The binder covered a largely helical surface of an ArsR family transcriptional regulator from Pseudomonadota, where a nonpolar patch was bordered by polar side chains and by charged residues on nearby strands and loops. All the structures here were modeled, so every effect on binding is a prediction rather than a measurement.

Target sequence: MTTSSPLQAEQMRRAAGQAVAALKVLANEDRLLLMCQLSQTEMCVSELEEALDIRQPTLSQQLGVLRNEGVVSTRREGKRVYYRVADPRLLEMLGLMYQLYCPKE

Starting minibinder, 88 residues: NRVVRELYRIVRIAERVFSGEYVLYGLAIFRRKLAAIEAALESGRSSSSYDRFRFRQGANILYQGFREAGLPEIARALRRLAKELLAQ

Co-folded model of the target and the binder:
């Protein structure tokens, strides 16, 4: 058993900071819906607009936030840019949130 | 169940083809949830919405992995079979 130390407390604080940053990314209804959808299938902007009730320019703004935070990745196919969730820790968080909050329908 | 057998065949291909940390994470989720959905079908029960959600997440990761590995036919087969399974 290792002793509790100032270094262990500092490591925990850094971990808490990373967790808070992830929570802040998800602390917006539109961003949460985007992440849930994109974790299940990659989509381009037009497909997301059809799948979710998120209008322009809000949709593009929120996708920009997600991309700037590094929680989604993109690939280009012709003129379209497809988005997907690429962070395993966020996949776990989305799974837990789905389990706890989504109705069984 | 034919769809389950075909999906396990794709799992075995994925095990041979992939070595990246993220895609192997997706494979683990996919395998685990495939087994859970299979068990539900064998018992005559509906799979949980949580298992189906996670199954789709795993399938999505594997779909991208197969495309990036230059195996688009396998990627398309995976997507079709995953949808077919969830329709059961």
């Amino acid at each position: 058993m290792t002793t509790s130390s100032p270094l262990q407390a500092e490591q925990m604080r850094r971990a808490a900071g990373q967790a808070v940053a992830a929570l802040k990314v998800l602390a917006n209804e539109d961003r949460l819906l985007l992440m849930c959808q994109l974790s299940q299938t990659e989509m381009c902007v037009s497909e997301l607009e059809e799948a979710l009730d998120i209008r322009q320019p809000t949709l593009s703004q929120q996708l920009g936030v997600l991309r700037n935070e590094g929680v989604v990745s993109t690939r280009r196919e012709g003129k379209r840019v497809y988005y997907r969730v690429a962070d395993p820790r966020l996949l776990e968080m989305l799974g837990l949130m789905y389990q706890l909050y989504c109705p069984k329908e | 169940n034919r769809v389950v057998r075909e999906l396990y065949r794709i799992v075995r291909i994925a095990e041979r083809v992939f070595s990246g940390e993220y895609v192997l994470y997706g494979l683990a989720i996919f395998r685990r949830k495939l087994a859970a959905i299979e068990a539900a079908l064998e018992s005559g029960r509906s799979s949980s919405s949580y298992d189906r959600f996670r199954f789709r997440q795993g399938a999505n990761i594997l779909y991208q992995g197969f495309r990036e590995a230059g195996l688009p036919e396998i990627a398309r087969a995976l997507r079709r079979l995953a949808k077919e399974l969830l329709a059961q």

The binder's third helix supplied most of the interface, with F53 and Q57 lying between the target helix bearing S39 and Q40 and the one bearing L91, G95 and Y98. From the binder's second helix, Y22 and Y25 covered the area around target P88.

The first mutant, Y50E+N60D+R67K, altered the third helix. Y50 had rested against target G95 and Q99, N60 had hydrogen-bonded to the backbone of target L38 and E42, and R67 had formed a salt bridge with target E77 while lying near R75. It ranked far worse than the starting design, which remained the incumbent. No reliable binding mode emerged. Aspartate cannot donate hydrogen bonds as asparagine does, and glutamate put a charge where a ring had packed, so either could have contributed.

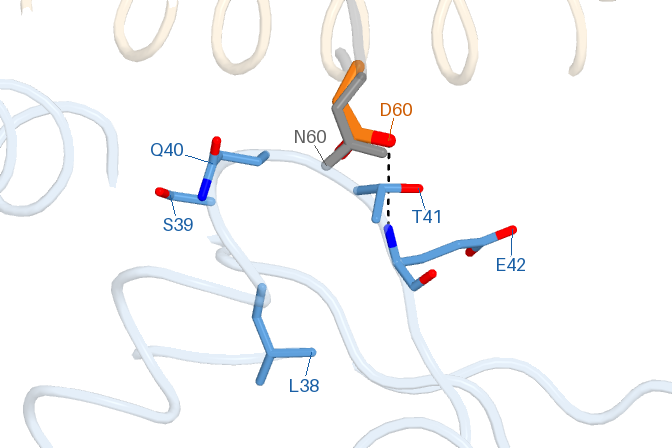
N60D is shown beside target L38, Q40, T41 and E42, with the old side chain gray, the new one orange and the target's residues blue. Dashes in these pictures mark polar contacts in a single prediction; the text follows the consensus of the predictions, so the two can differ.

In R31K+N60A+Q64S, the same asparagine was replaced along with Q64, which had hydrogen-bonded to target R84, and R31, which had no lasting contact. This mutant ranked better and became the incumbent. A60 lay against target Q40 and S64 against R84, both without the former hydrogen bonds, while K31 stayed off the target. Binder Y63 gained contact with target E42, and F53 lost contact with target C36. Those hydrogen bonds were evidently dispensable, and smaller side chains may have let the helix settle more comfortably, though no single substitution can be credited.

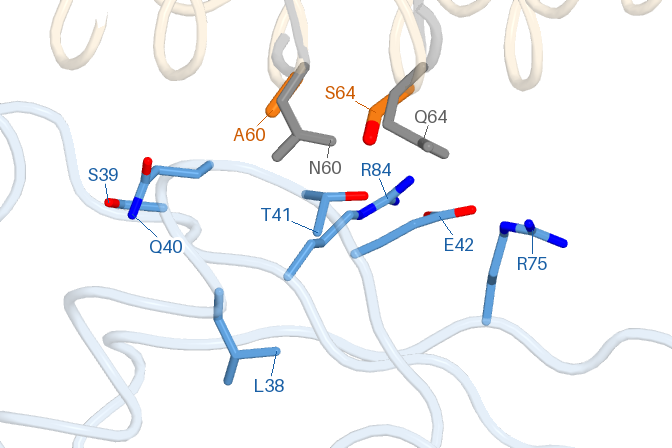
N60A and Q64S are shown with target L38 through E42, R75 and R84.

F53Q replaced a ring that had been nestled among target Q40, G95 and Y98. The substitution was expected to reduce affinity greatly, and the binder could no longer be placed with confidence. Since nothing else changed, the likely explanation was that a flexible, polar amide could not supply the broad nonpolar face this site favored.

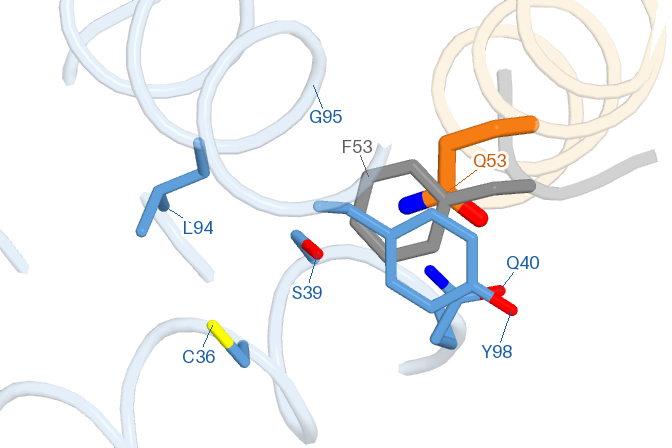
F53Q is shown among target C36, Q40, G95 and Y98.

F53Y+Y63H+E68D added a hydroxyl to that ring, exchanged the tyrosine lying on target E42, and shortened the acid paired with target R84. It ranked worse than the incumbent. Y53 hydrogen-bonded to target S39 and still met Q40 and Y98, but no longer G95. H63 only grazed target E42, D68 kept its salt bridge, and binder R52 formed another with target E105. The added polar contacts apparently did not make up for the lost packing.

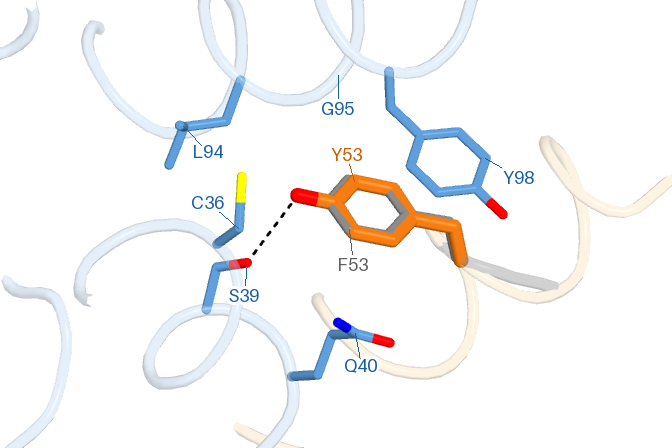
F53Y is shown with target S39, Q40, G95 and Y98.

F53L put an aliphatic side chain in place of the ring that touched target Q40, G95 and Y98. This was expected to hurt, though less than glutamine had. Leucine retained Q40 and Y98 but missed G95, and elsewhere binder R67 came against target R75. Hydrophobicity seemed to meet only part of the need here, with the size and flatness of phenylalanine supplying the rest.

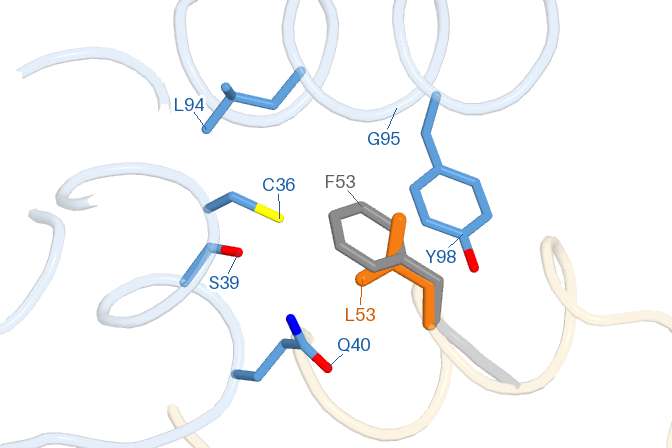
F53L is shown between target Q40, L94, G95 and Y98.

Next came Y25A+S49D+R56M. Y25 had covered target P88, L91 and E92, hydrogen-bonding to E92 and the P88 backbone. S49 had brushed target Y98 and E105, and R56 had hydrogen-bonded to target Q40. The combination was expected to reduce affinity. A25 made no persistent contact, D49 lay on target Y98, and M56 touched Q40 without the hydrogen bond. Removing the tyrosine was a plausible cause, but its effect could not be separated from the others.

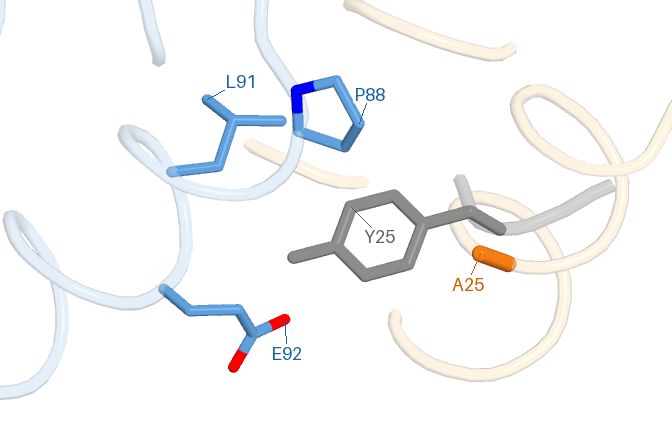
Y25A is shown opposite target P88, L91 and E92.

Q57F changed a glutamine that had hydrogen-bonded to target S39 while fitting against both S39 and L91. The mutant ranked far worse and yielded no dependable complex. A phenyl ring could not make that bond and may also have been too bulky for the space between the two target helices.

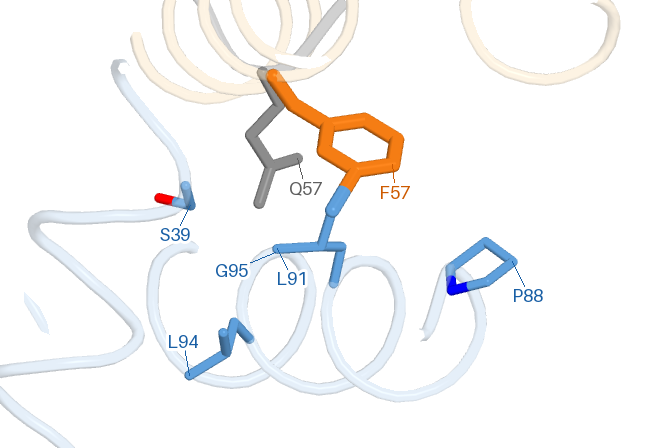
Q57F is shown with target S39, L91, L94 and G95.

Y22M+F53Y+Q57L changed that glutamine and the ring beside target G95, together with Y22, which had hydrogen-bonded to the backbone of target V85 and touched A86, D87, P88 and L91. Together the substitutions were expected to hurt badly. The binder's position was too uncertain to assign contacts. Leucine's inability to bond to target S39 offered one explanation, although both other substitutions also altered interface residues.

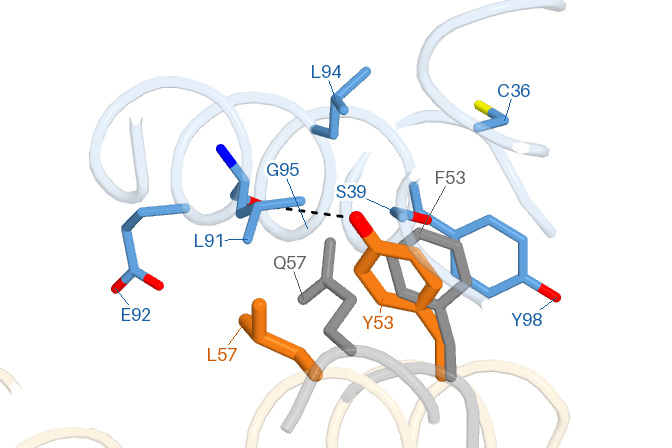
F53Y and Q57L are shown near target S39, L91, G95 and Y98.

I61V removed a single carbon from a third-helix side chain that had pressed against target L91. It was expected to enhance affinity and was carried into the new incumbent. V61 only skimmed L91, binder R67 gained packing against target R75, and Y25 lost its bond to the backbone of target P88. The trim may have relieved crowding, but the contacts did not clearly explain the gain.

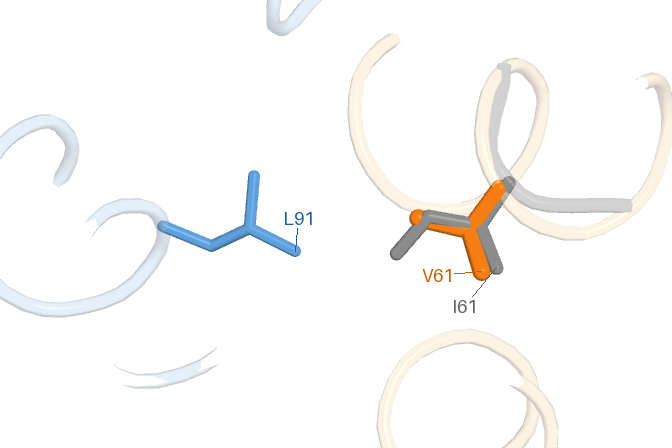
I61V is shown next to target L91.

Q57I replaced the glutamine, which in this incumbent hydrogen-bonded to both target S39 and the backbone of L91. The result ranked far worse. Isoleucine still touched both residues but made neither bond, while binder Y22 and R54 lost their packing against target D87 and E92, respectively. Occupying the space was apparently insufficient without the amide's hydrogen bonds.

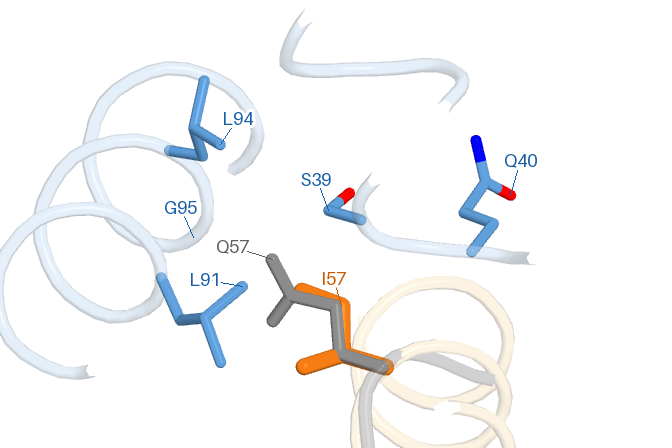
Q57I is shown among target S39, Q40, L91 and G95.

V3P+S43A+L71E involved the binder's first helix, second helix and a loop, at positions with no sustained target contact. It ranked about the same, and the incumbent was retained. The new residues also stayed clear of the target, which probably explained the neutral result, although binder R54 lost its packing on target E92.

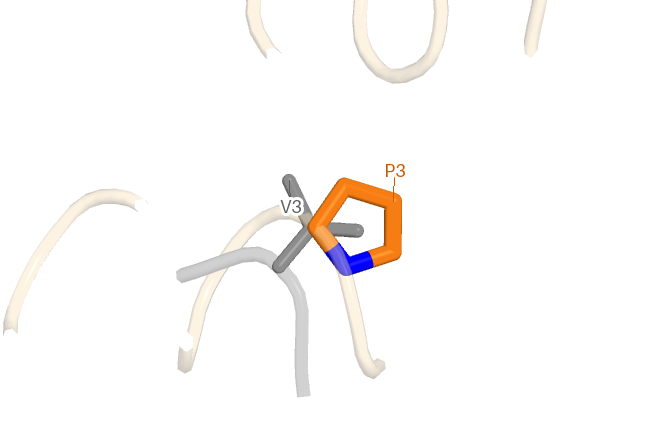
V3P is shown with no target residue close enough to draw.

I29L+R32P+S43A fell entirely in the second helix, where I29 had lightly touched target L91 and E92 and the other two had no regular partner. This mutant ranked better and took over as the incumbent. None of the new residues engaged the target steadily, yet binder F53 regained target C36 and R54 reached target G95. Binder Y22 traded its bond to the target V85 backbone for one to R84 and let go of D87 and L91. Proline tends to bend or break a helix, so P32 might have adjusted the fit indirectly, but it was never tested alone.

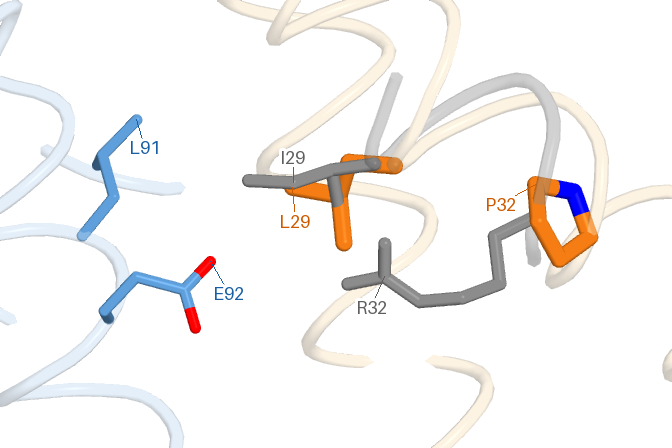
I29L and R32P are shown with target L91 and E92.

Y25M+Y50N+F53S exchanged aromatic residues across the interface: Y25 had lain on target P88, L91 and E92, Y50 on G95, Y98 and Q99, and F53 on C36, Q40, G95 and Y98. The set was expected to reduce affinity sharply, and no convincing bound arrangement was found. Losing so much ring surface was the probable cause, consistent with F53Q.

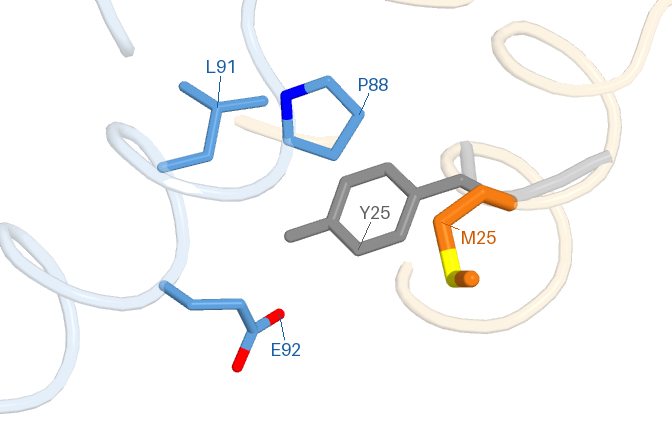
Y25M is laid onto the earlier design's pose beside target P88, L91 and E92.

In S49R+F53L+Q57E, a serine resting on target Y98 changed along with the central phenylalanine and the glutamine bonded to target S39 and L91. It ranked far worse, with no trustworthy placement of the binder. F53L alone had been less damaging in an earlier incumbent, suggesting a further cost here. Glutamate has nearly the shape of glutamine, but it cannot donate a hydrogen bond and would have brought a charge into a packed site.

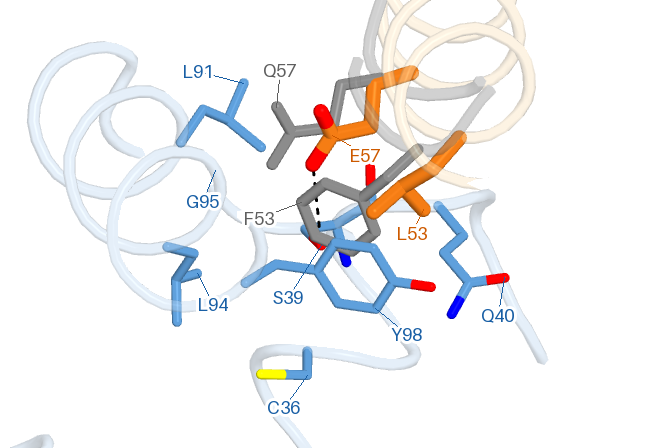
F53L and Q57E are shown with target C36, S39, Q40, L91 and Y98.

Y22K+Y25D+S49R introduced charges where Y22 had met target R84 and A86, Y25 had covered P88, L91 and E92, and S49 had touched Y98. These changes were expected to hurt severely. The binder shifted, with K22 pairing with target E47 and leaning on Y82, D25 just reaching target T41, and R49 grazing target P103 and E105. Binder F53 and Q57 lost their packing on target G95 and L91, respectively. The tyrosines had probably helped hold the binder in register.

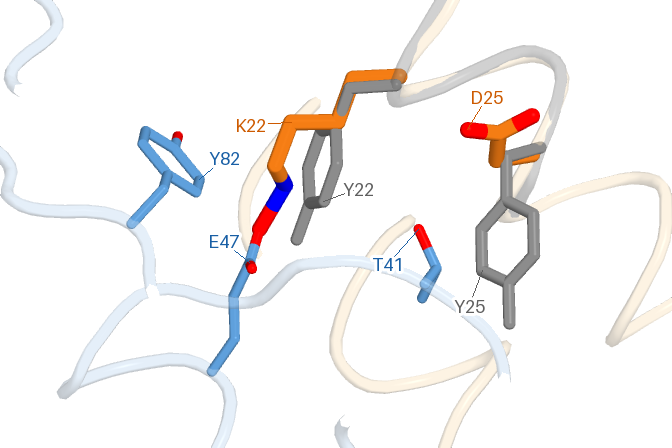
Y22K and Y25D are shown near target T41, E47 and Y82, with the old binder laid onto the new pose.

N1S+Y25F+A39E combined changes at two noncontacting positions with removal of the Y25 hydroxyl, which had bonded to target E92. The mutant ranked worse. F25 preserved the packing on target P88, L91 and E92 without that bond, and binder S1 and E39 remained off the interface. Binder Y22 left target R84 and returned to V85 and L91. The missing hydroxyl was the most direct explanation, though the other substitutions may have contributed.

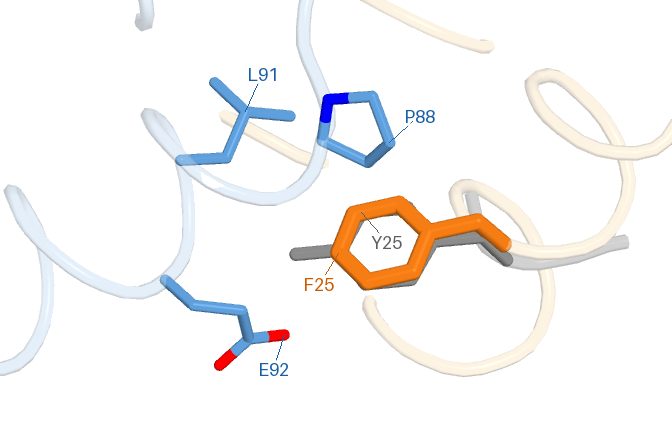
Y25F is shown against target P88, L91 and E92.

The best design overall carried I29L+R31K+R32P+S43A+N60A+I61V+Q64S. It ranked far better than the start, and its interface was predicted with confidence.

Final sequence: NRVVRELYRIVRIAERVFSGEYVLYGLALFKPKLAAIEAALEAGRSSSSYDRFRFRQGAAVLYSGFREAGLPEIARALRRLAKELLAQ

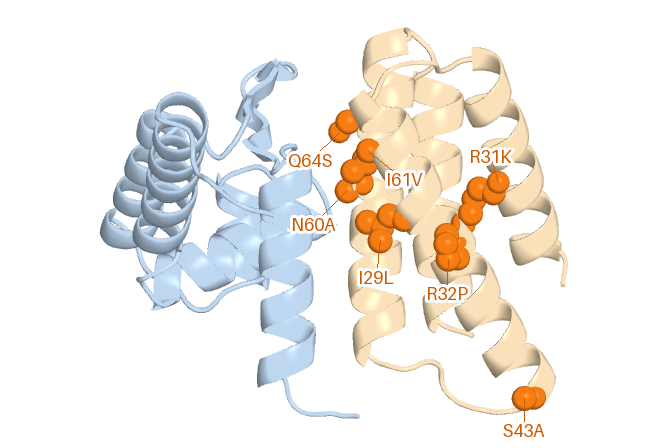
The whole final complex is shown with the target pale blue, the binder pale orange and the side chains that differ from the start as orange spheres.

Against this target, the predictions favored phenylalanine at binder position 53, spanning target C36, Q40, G95 and Y98, and glutamine at 57, bonding to target S39 and the L91 backbone. Single substitutions supported both preferences. Evidence from combined changes also favored tyrosine at binder position 25, with its ring on target P88 and L91 and its hydroxyl on E92, and more tentatively tyrosines at 22, 50 and 63. Around these, the best design kept binder R54 and E68 paired with target E92 and R84, and binder R56 bonded to target Q40.

The predicted gains came with smaller side chains at binder positions 60, 61 and 64 and with second-helix changes outside the main contacts. The models disfavored making position 53 polar or smaller, making 57 hydrophobic or acidic, and replacing the interface tyrosines with small or charged residues.